The starting design is a 64-residue minibinder modelled against a DEAD/DEAH box helicase family protein from Francisella tularensis.

Target: KTVLSAFDIASIIPKRCLFVVHRTNIAIKAQETFDKVISDKTLGLYTGGNITSAEYLFATVQTLKNSKVLANFKSIDFEYIIIDEVHHAEAESYKKVLAHFTPKFLLGMTA

Starting design: QKIKIEAKPYPGLPSDSPDTVTFIVTIDPDLNEEELREVVRRMRKLERKYRKKGKKIFFFIIEQ

In silico complex, binder last:
């Protein structure tokens, strides 16, 4: 599934991208996949123990759902947002994150 | 048959608004690389169409 999003991102190369996942190990693997196909963007984690500033951020929904964390981002900061495992029991957390942002394009993926 | 794209909201998420169009893309789990690239081509075509109408576009990928 990450490969599908990587294909799309590689074809249009958005200025900023936010990849939202359920768990830190999934965020790390998604970053590794993107690193193989994206060469001209900075990639970084945005998880509970690792906060970076990068053009493409790989974040856990647990980190992002905190209102103080969301306040660090403008609604338009990311033109392309990917959310993974959207059918998960954390649907309310994904709703809160999605309510904060207004991307031009959103790609949701389910398992 | 292997790829179905429907204009409809994703259950349980706020995906309806007057400035947003939502598609559910249903795919077989076994798509090869060429078939995956075809999904991307179809999504980009739809995105271009609705971007010209001033719409934001959401895609939700479901495997069956």

The binder's third strand pairs, backbone to backbone, with the target strand around Leu106 and Gly108. Its first helix lies against the target's Leu4, Phe7 and Asp8, and a binder loop reaches the target's Val86 and Lys95. Every structure and outcome here is a model's prediction, untested by experiment. Each step mutates the incumbent, the best design so far, and is compared with it.

## Step 1: Glu63 to Gly

Q: Is the predicted effect of Glu63 to Gly on affinity positive, negative, or null?

A: Null. The binder's Glu63, ending the third strand, forms a salt bridge with target Lys1, which glycine only grazes. That exposed charge pair seems to contribute little. The incumbent stays.

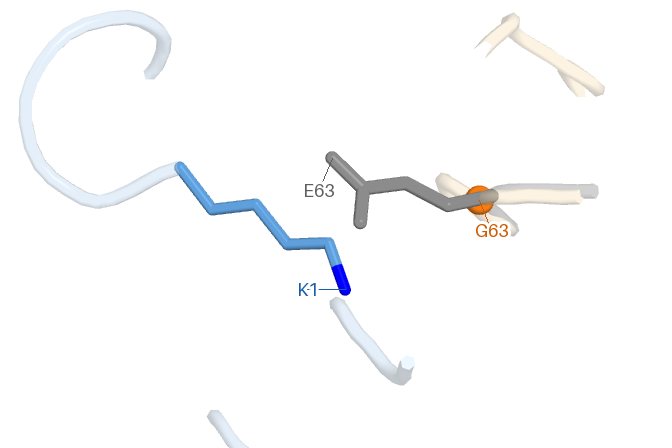
Glu63 to Gly beside target Lys1, with the old side chain gray, the new one orange and target residues blue. Only one of the repeated predictions is pictured each time, with dashes for its possible hydrogen bonds; some don't hold up in repeat predictions, and the text doesn't count them.

## Step 2: Leu36 to Met

Q: In which direction is Leu36 to Met predicted to shift affinity?

A: Neither; affinity is likely unchanged. On the binder's helix, leucine rests against target Leu4 and Phe7. Methionine keeps Phe7 and exchanges Leu4 for Val3, apparently an even hydrophobic trade. Leucine stays.

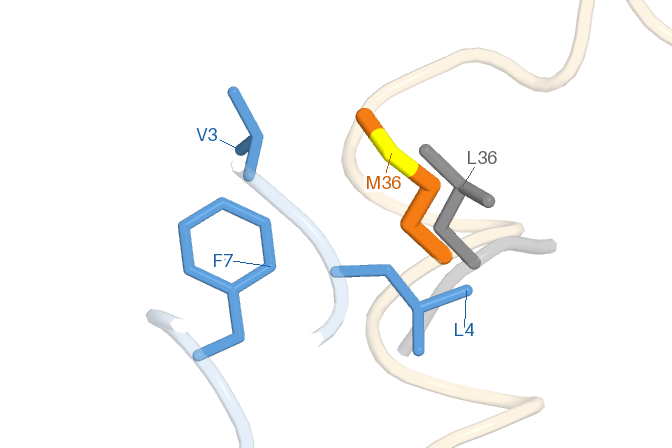
Leu36 to Met with target Val3, Leu4 and Phe7.

## Step 3: Glu63 to Gln

Q: Is Glu63 to Gln predicted to be a gain-of-affinity mutation?

A: No, predicted affinity is unchanged. Glutamine still lies against target Lys1 but lacks the charge for a salt bridge, again suggesting that the charge is dispensable. The incumbent stands.

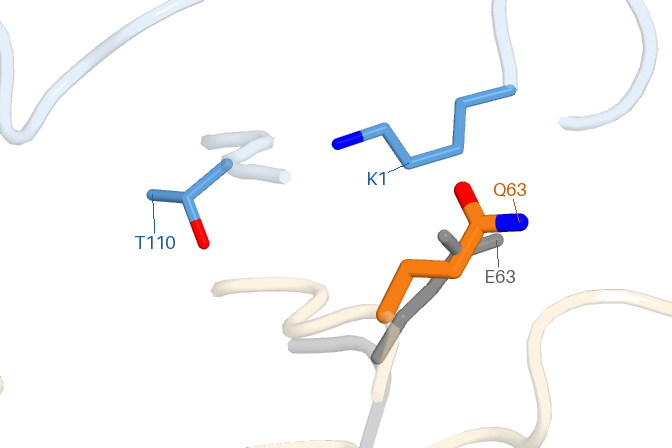
Glu63 to Gln with target Lys1 and Thr110.

## Step 4: Arg37 to Ser

Q: How does predicted affinity change with Arg37 to Ser?

A: It falls. Arginine extends from the binder's helix onto target Phe7, whereas serine makes no lasting contact. Binder Phe60 also loses target Leu106. Serine is probably too short to cover the aromatic ring, and it is rejected.

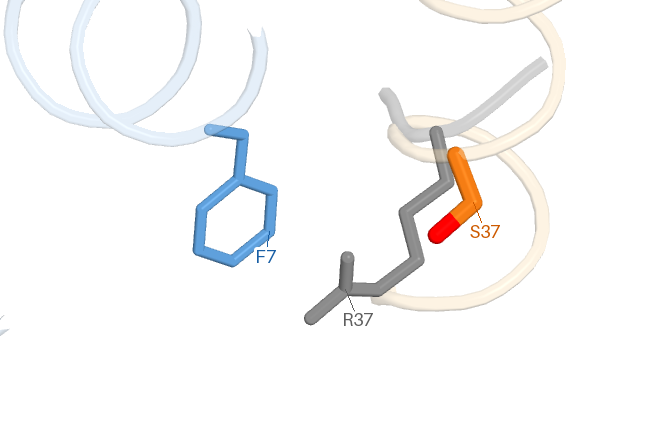
Arg37 to Ser beside target Phe7.

## Step 5: Arg37 to Lys

Q: Is Arg37 to Lys expected to make the binder stickier?

A: No, about equally sticky in the model. Lysine preserves the contact with target Phe7. Set beside serine, this suggests that a long side chain matters more than arginine's particular tip. Arginine stays.

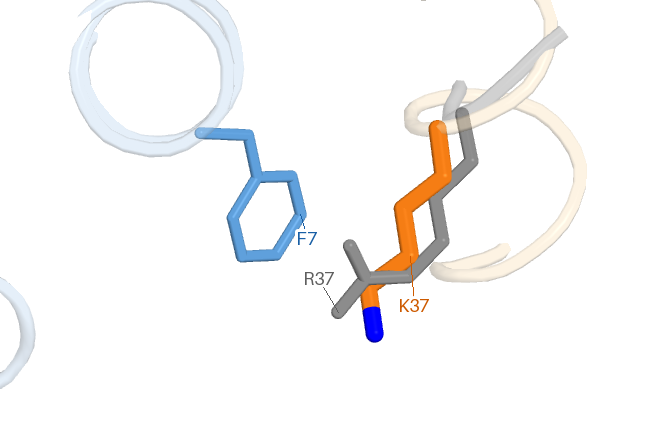
Arg37 to Lys beside target Phe7.

## Step 6: Phe58 to Tyr

Q: Is the modelled effect of Phe58 to Tyr on affinity positive, negative, or null?

A: Null. Either ring, projecting from the binder's third strand, sits against target Leu106. Binder Lys56 newly touches target Lys104, but the added hydroxyl brings no evident benefit. The incumbent remains.

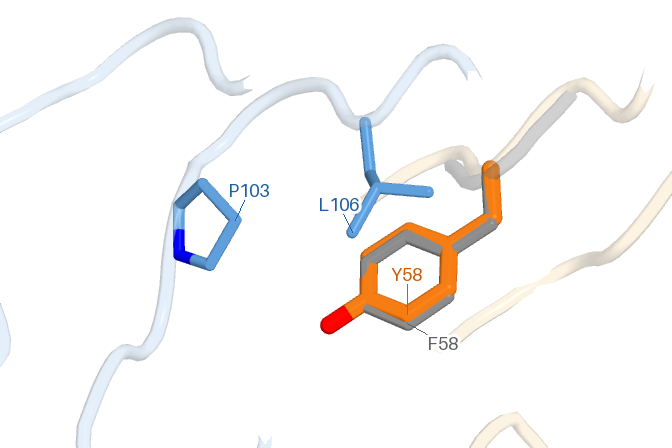
Phe58 to Tyr with target Pro103 and Leu106.

## Step 7: Phe58 to Leu

Q: Which way is Phe58 to Leu predicted to move affinity?

A: Neither way. Leucine also reaches target Leu106, so a ring seems unnecessary. Nearby, binder Lys56 gains a hydrogen bond to the backbone of target Pro103. Binder Ile57 and Phe59 leave target Phe105, and Ile57 loses its backbone bond to Leu106. Phenylalanine stays.

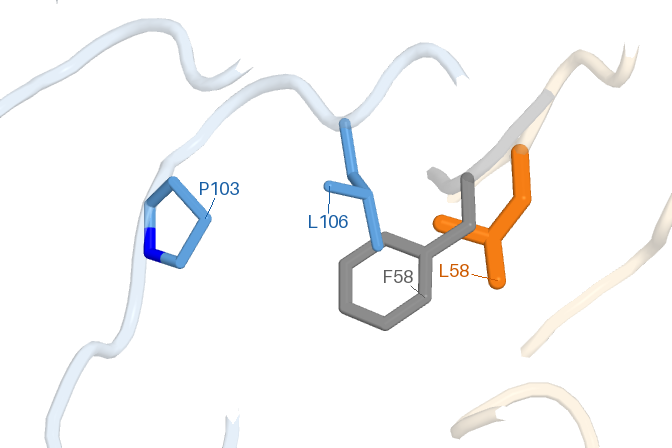
Phe58 to Leu with target Pro103 and Leu106.

## Step 8: Leu13 to Asp

Q: Does Leu13 to Asp bring a predicted gain in affinity?

A: No, it is essentially unchanged. The binder's loop leucine touches target Val86; aspartate finds no stable partner, and binder Tyr10 also lets go of the target. These loop contacts may be peripheral, or offset by new ones along the third strand. The incumbent holds.

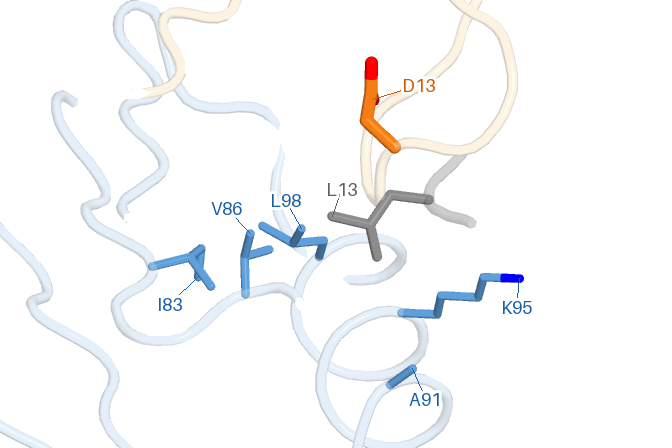
Leu13 to Asp with target Ile83, Val86, Ala91, Lys95 and Leu98.

## Step 9: Glu63 to Thr

Q: What happens to predicted affinity with Glu63 to Thr?

A: It holds steady. Threonine gives up the salt bridge and merely brushes target Lys1, Thr110 and Ala111. Like glycine and glutamine, it points to a tolerant strand end. Glutamate stays.

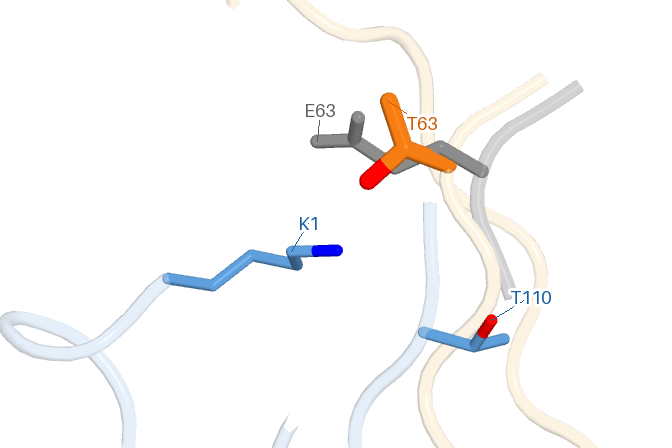
Glu63 to Thr with target Lys1 and Thr110.

## Step 10: Arg44 to Lys

Q: Does Arg44 to Lys make the modelled binder stickier?

A: No, it is predicted to be less sticky. This helix arginine lies against target Ile12 and Phe105 and forms a salt bridge with Asp8. Lysine loses Asp8, and the binder shifts, despite a new salt bridge from its Asp16 to target Lys95. Arginine's longer reach and broad charged tip probably anchor the helix, so it stays.

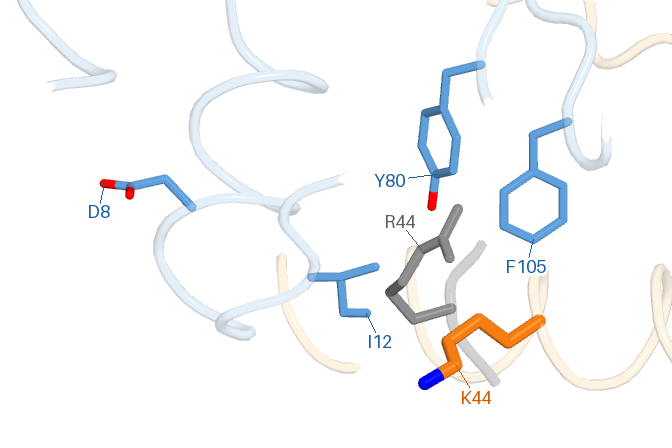
Arg44 to Lys with target Asp8, Ile12, Tyr80 and Phe105.

## Step 11: Phe60 to Trp

Q: Is the computed effect of Phe60 to Trp on affinity positive, negative, or null?

A: Null. From the third strand, phenylalanine covers target Val86, Leu106 and Gly108. Tryptophan exchanges Leu106 for Ile83, while binder Tyr10 and Leu13 lose Val86. The larger ring seems to redistribute packing without improving it. The incumbent stays.

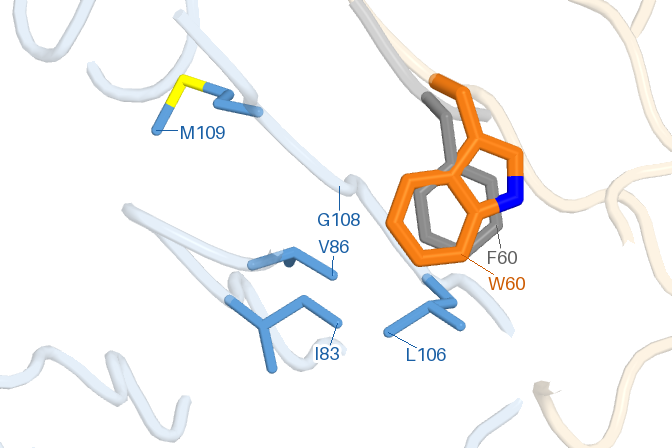
Phe60 to Trp with target Ile83, Val86, Leu106, Gly108 and Met109.

## Step 12: Val40 to His

Q: In which direction is Val40 to His expected to shift affinity?

A: Downward; affinity likely drops. The helix valine sits against target Asp8. Histidine adds contact with target Phe7 and a hydrogen bond to Ser11, but binder Leu36 loses Phe7 and binder Arg44 loses its salt bridge. The bulkier ring probably crowds its neighbours and is rejected.

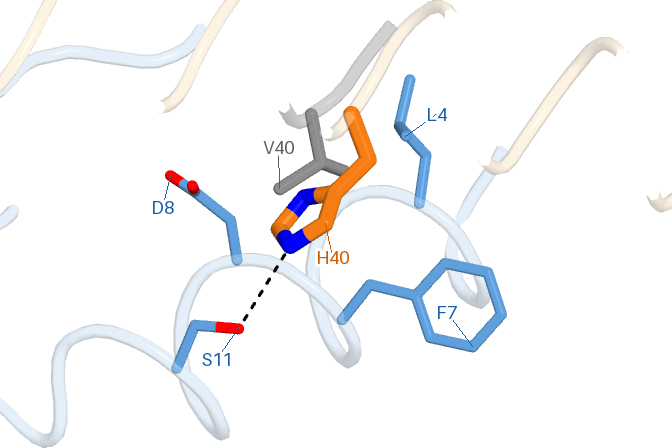
Val40 to His with target Leu4, Phe7, Asp8 and Ser11.

## Step 13: Val39 to Pro

Q: Is Val39 to Pro a gain-of-affinity mutation in the model?

A: No, it reduces predicted affinity. Valine's contact with target Leu4 disappears, as do those of binder Arg37 with target Phe7 and binder Arg44 with target Phe105. Proline cannot donate a backbone hydrogen bond and probably distorts the binder's helix. Valine stays.

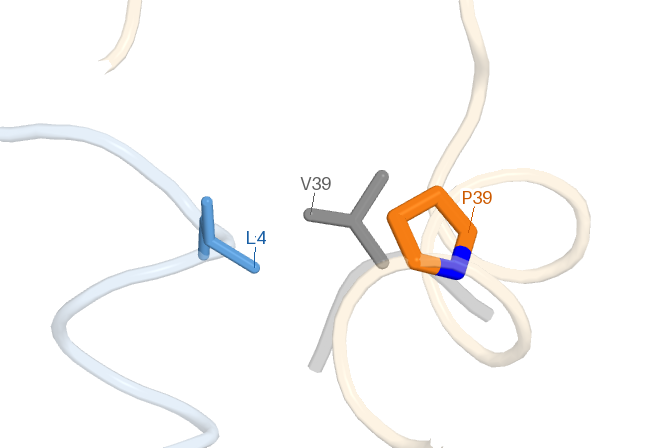
Val39 to Pro beside target Leu4.

## Step 14: Thr22 to Pro

Q: How does predicted affinity respond to Thr22 to Pro?

A: It rises. Neither residue, in the binder's second strand, makes lasting contact with the target. The contacts that change elsewhere match those of step 7, which brought no gain, so they do not explain the result. An effect through the binder's own fold is possible. This design becomes the incumbent.

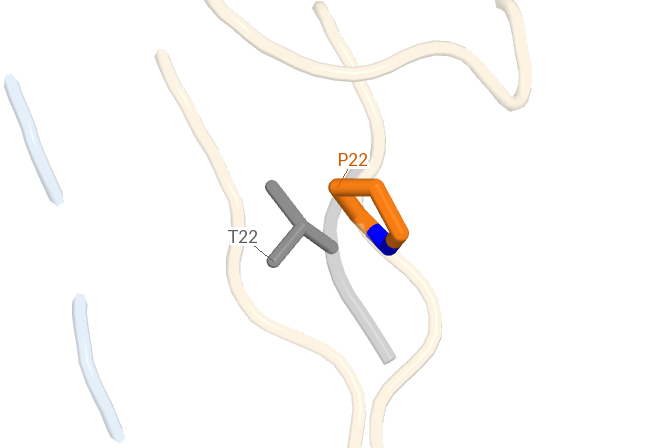
Thr22 to Pro, with no target residue near enough to be drawn.

## Step 15: Ile62 to Val

Q: Is Ile62 to Val predicted to make the binder stickier?

A: No, about equally sticky. Both residues only skim target Thr110 from the end of the third strand, so the missing methyl group probably has little to do. The Pro22 incumbent stands.

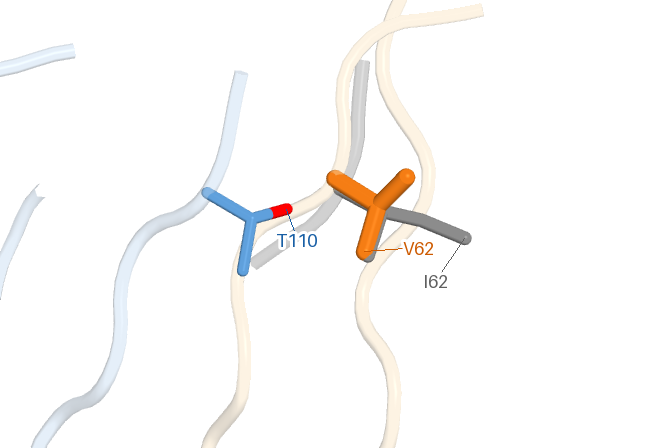
Ile62 to Val beside target Thr110.

## Step 16: Phe59 to Ile

Q: Is the predicted effect of Phe59 to Ile on affinity positive, negative, or null?

A: Positive. In the incumbent, Phe59 holds target Leu106 and Gly108 through backbone hydrogen bonds alone. Isoleucine keeps these and nestles against target Phe105 and Leu107. Binder Val40 and Met43 gain target Leu4 as binder Leu36 loses it, and Met43 also reaches Asp8. The compact, strand-favoring side chain may let helix and strand settle together. Ile59 joins Pro22 in the new incumbent.

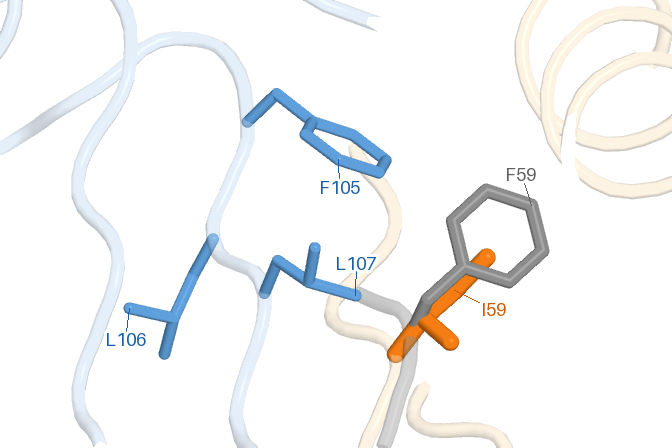
Phe59 to Ile with target Phe105, Leu106 and Leu107.

## Step 17: Tyr10 to Phe

Q: Which way is Tyr10 to Phe expected to move affinity?

A: Neither way. Both rings reach from the binder's loop to target Val86 and Thr110, suggesting that the hydroxyl is unimportant. The incumbent remains.

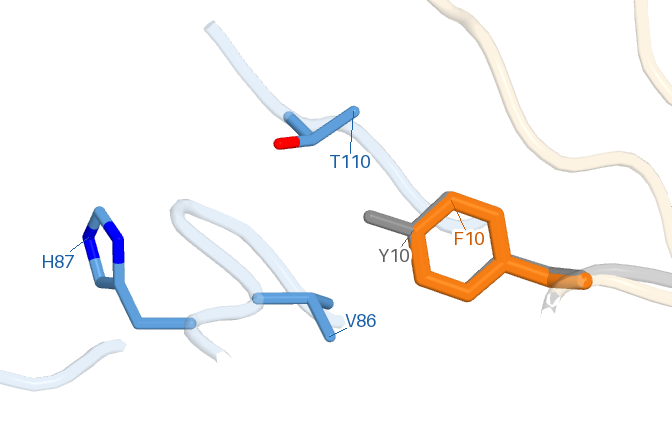
Tyr10 to Phe with target Val86, His87 and Thr110.

## What the target wants

The best design carries Thr22 to Pro and Phe59 to Ile. It is predicted to bind far better than the start, with a confidently modelled interface.

Final design: QKIKIEAKPYPGLPSDSPDTVPFIVTIDPDLNEEELREVVRRMRKLERKYRKKGKKIFIFIIEQ

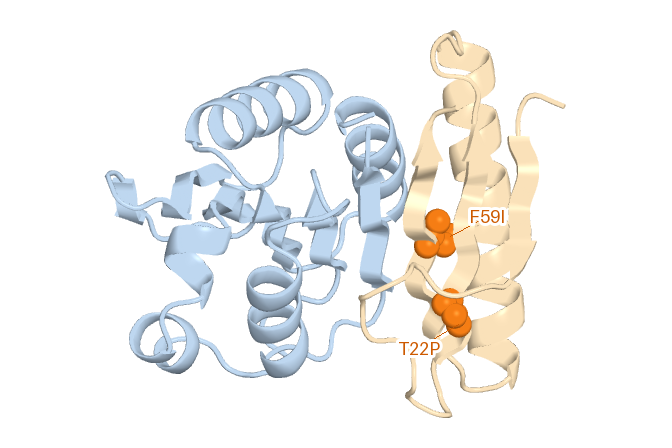
The final complex, with the target pale blue, the binder pale orange and the side chains that differ from the start as orange spheres.

The predictions favor a binder strand paired with the target's Leu106, Gly108 and Thr110 through the backbone of binder residues 59 and 61. In the Pro22 background, isoleucine suits position 59 better than phenylalanine, filling in against target Phe105 and Leu107. Pro22 itself is favored for reasons the contacts leave open.

On the binder's helix, they favor arginine at 44 for target Asp8, a long side chain at 37 over target Phe7, and small hydrophobic residues at 39 and 40 by target Leu4. Binder positions 10, 13, 36, 58, 60, 62 and 63 tolerate the replacements tried, without gain. The changes to avoid all lie on that helix: shortening 37 to serine, proline at 39, bulky histidine at 40, and even the charge-preserving lysine at 44.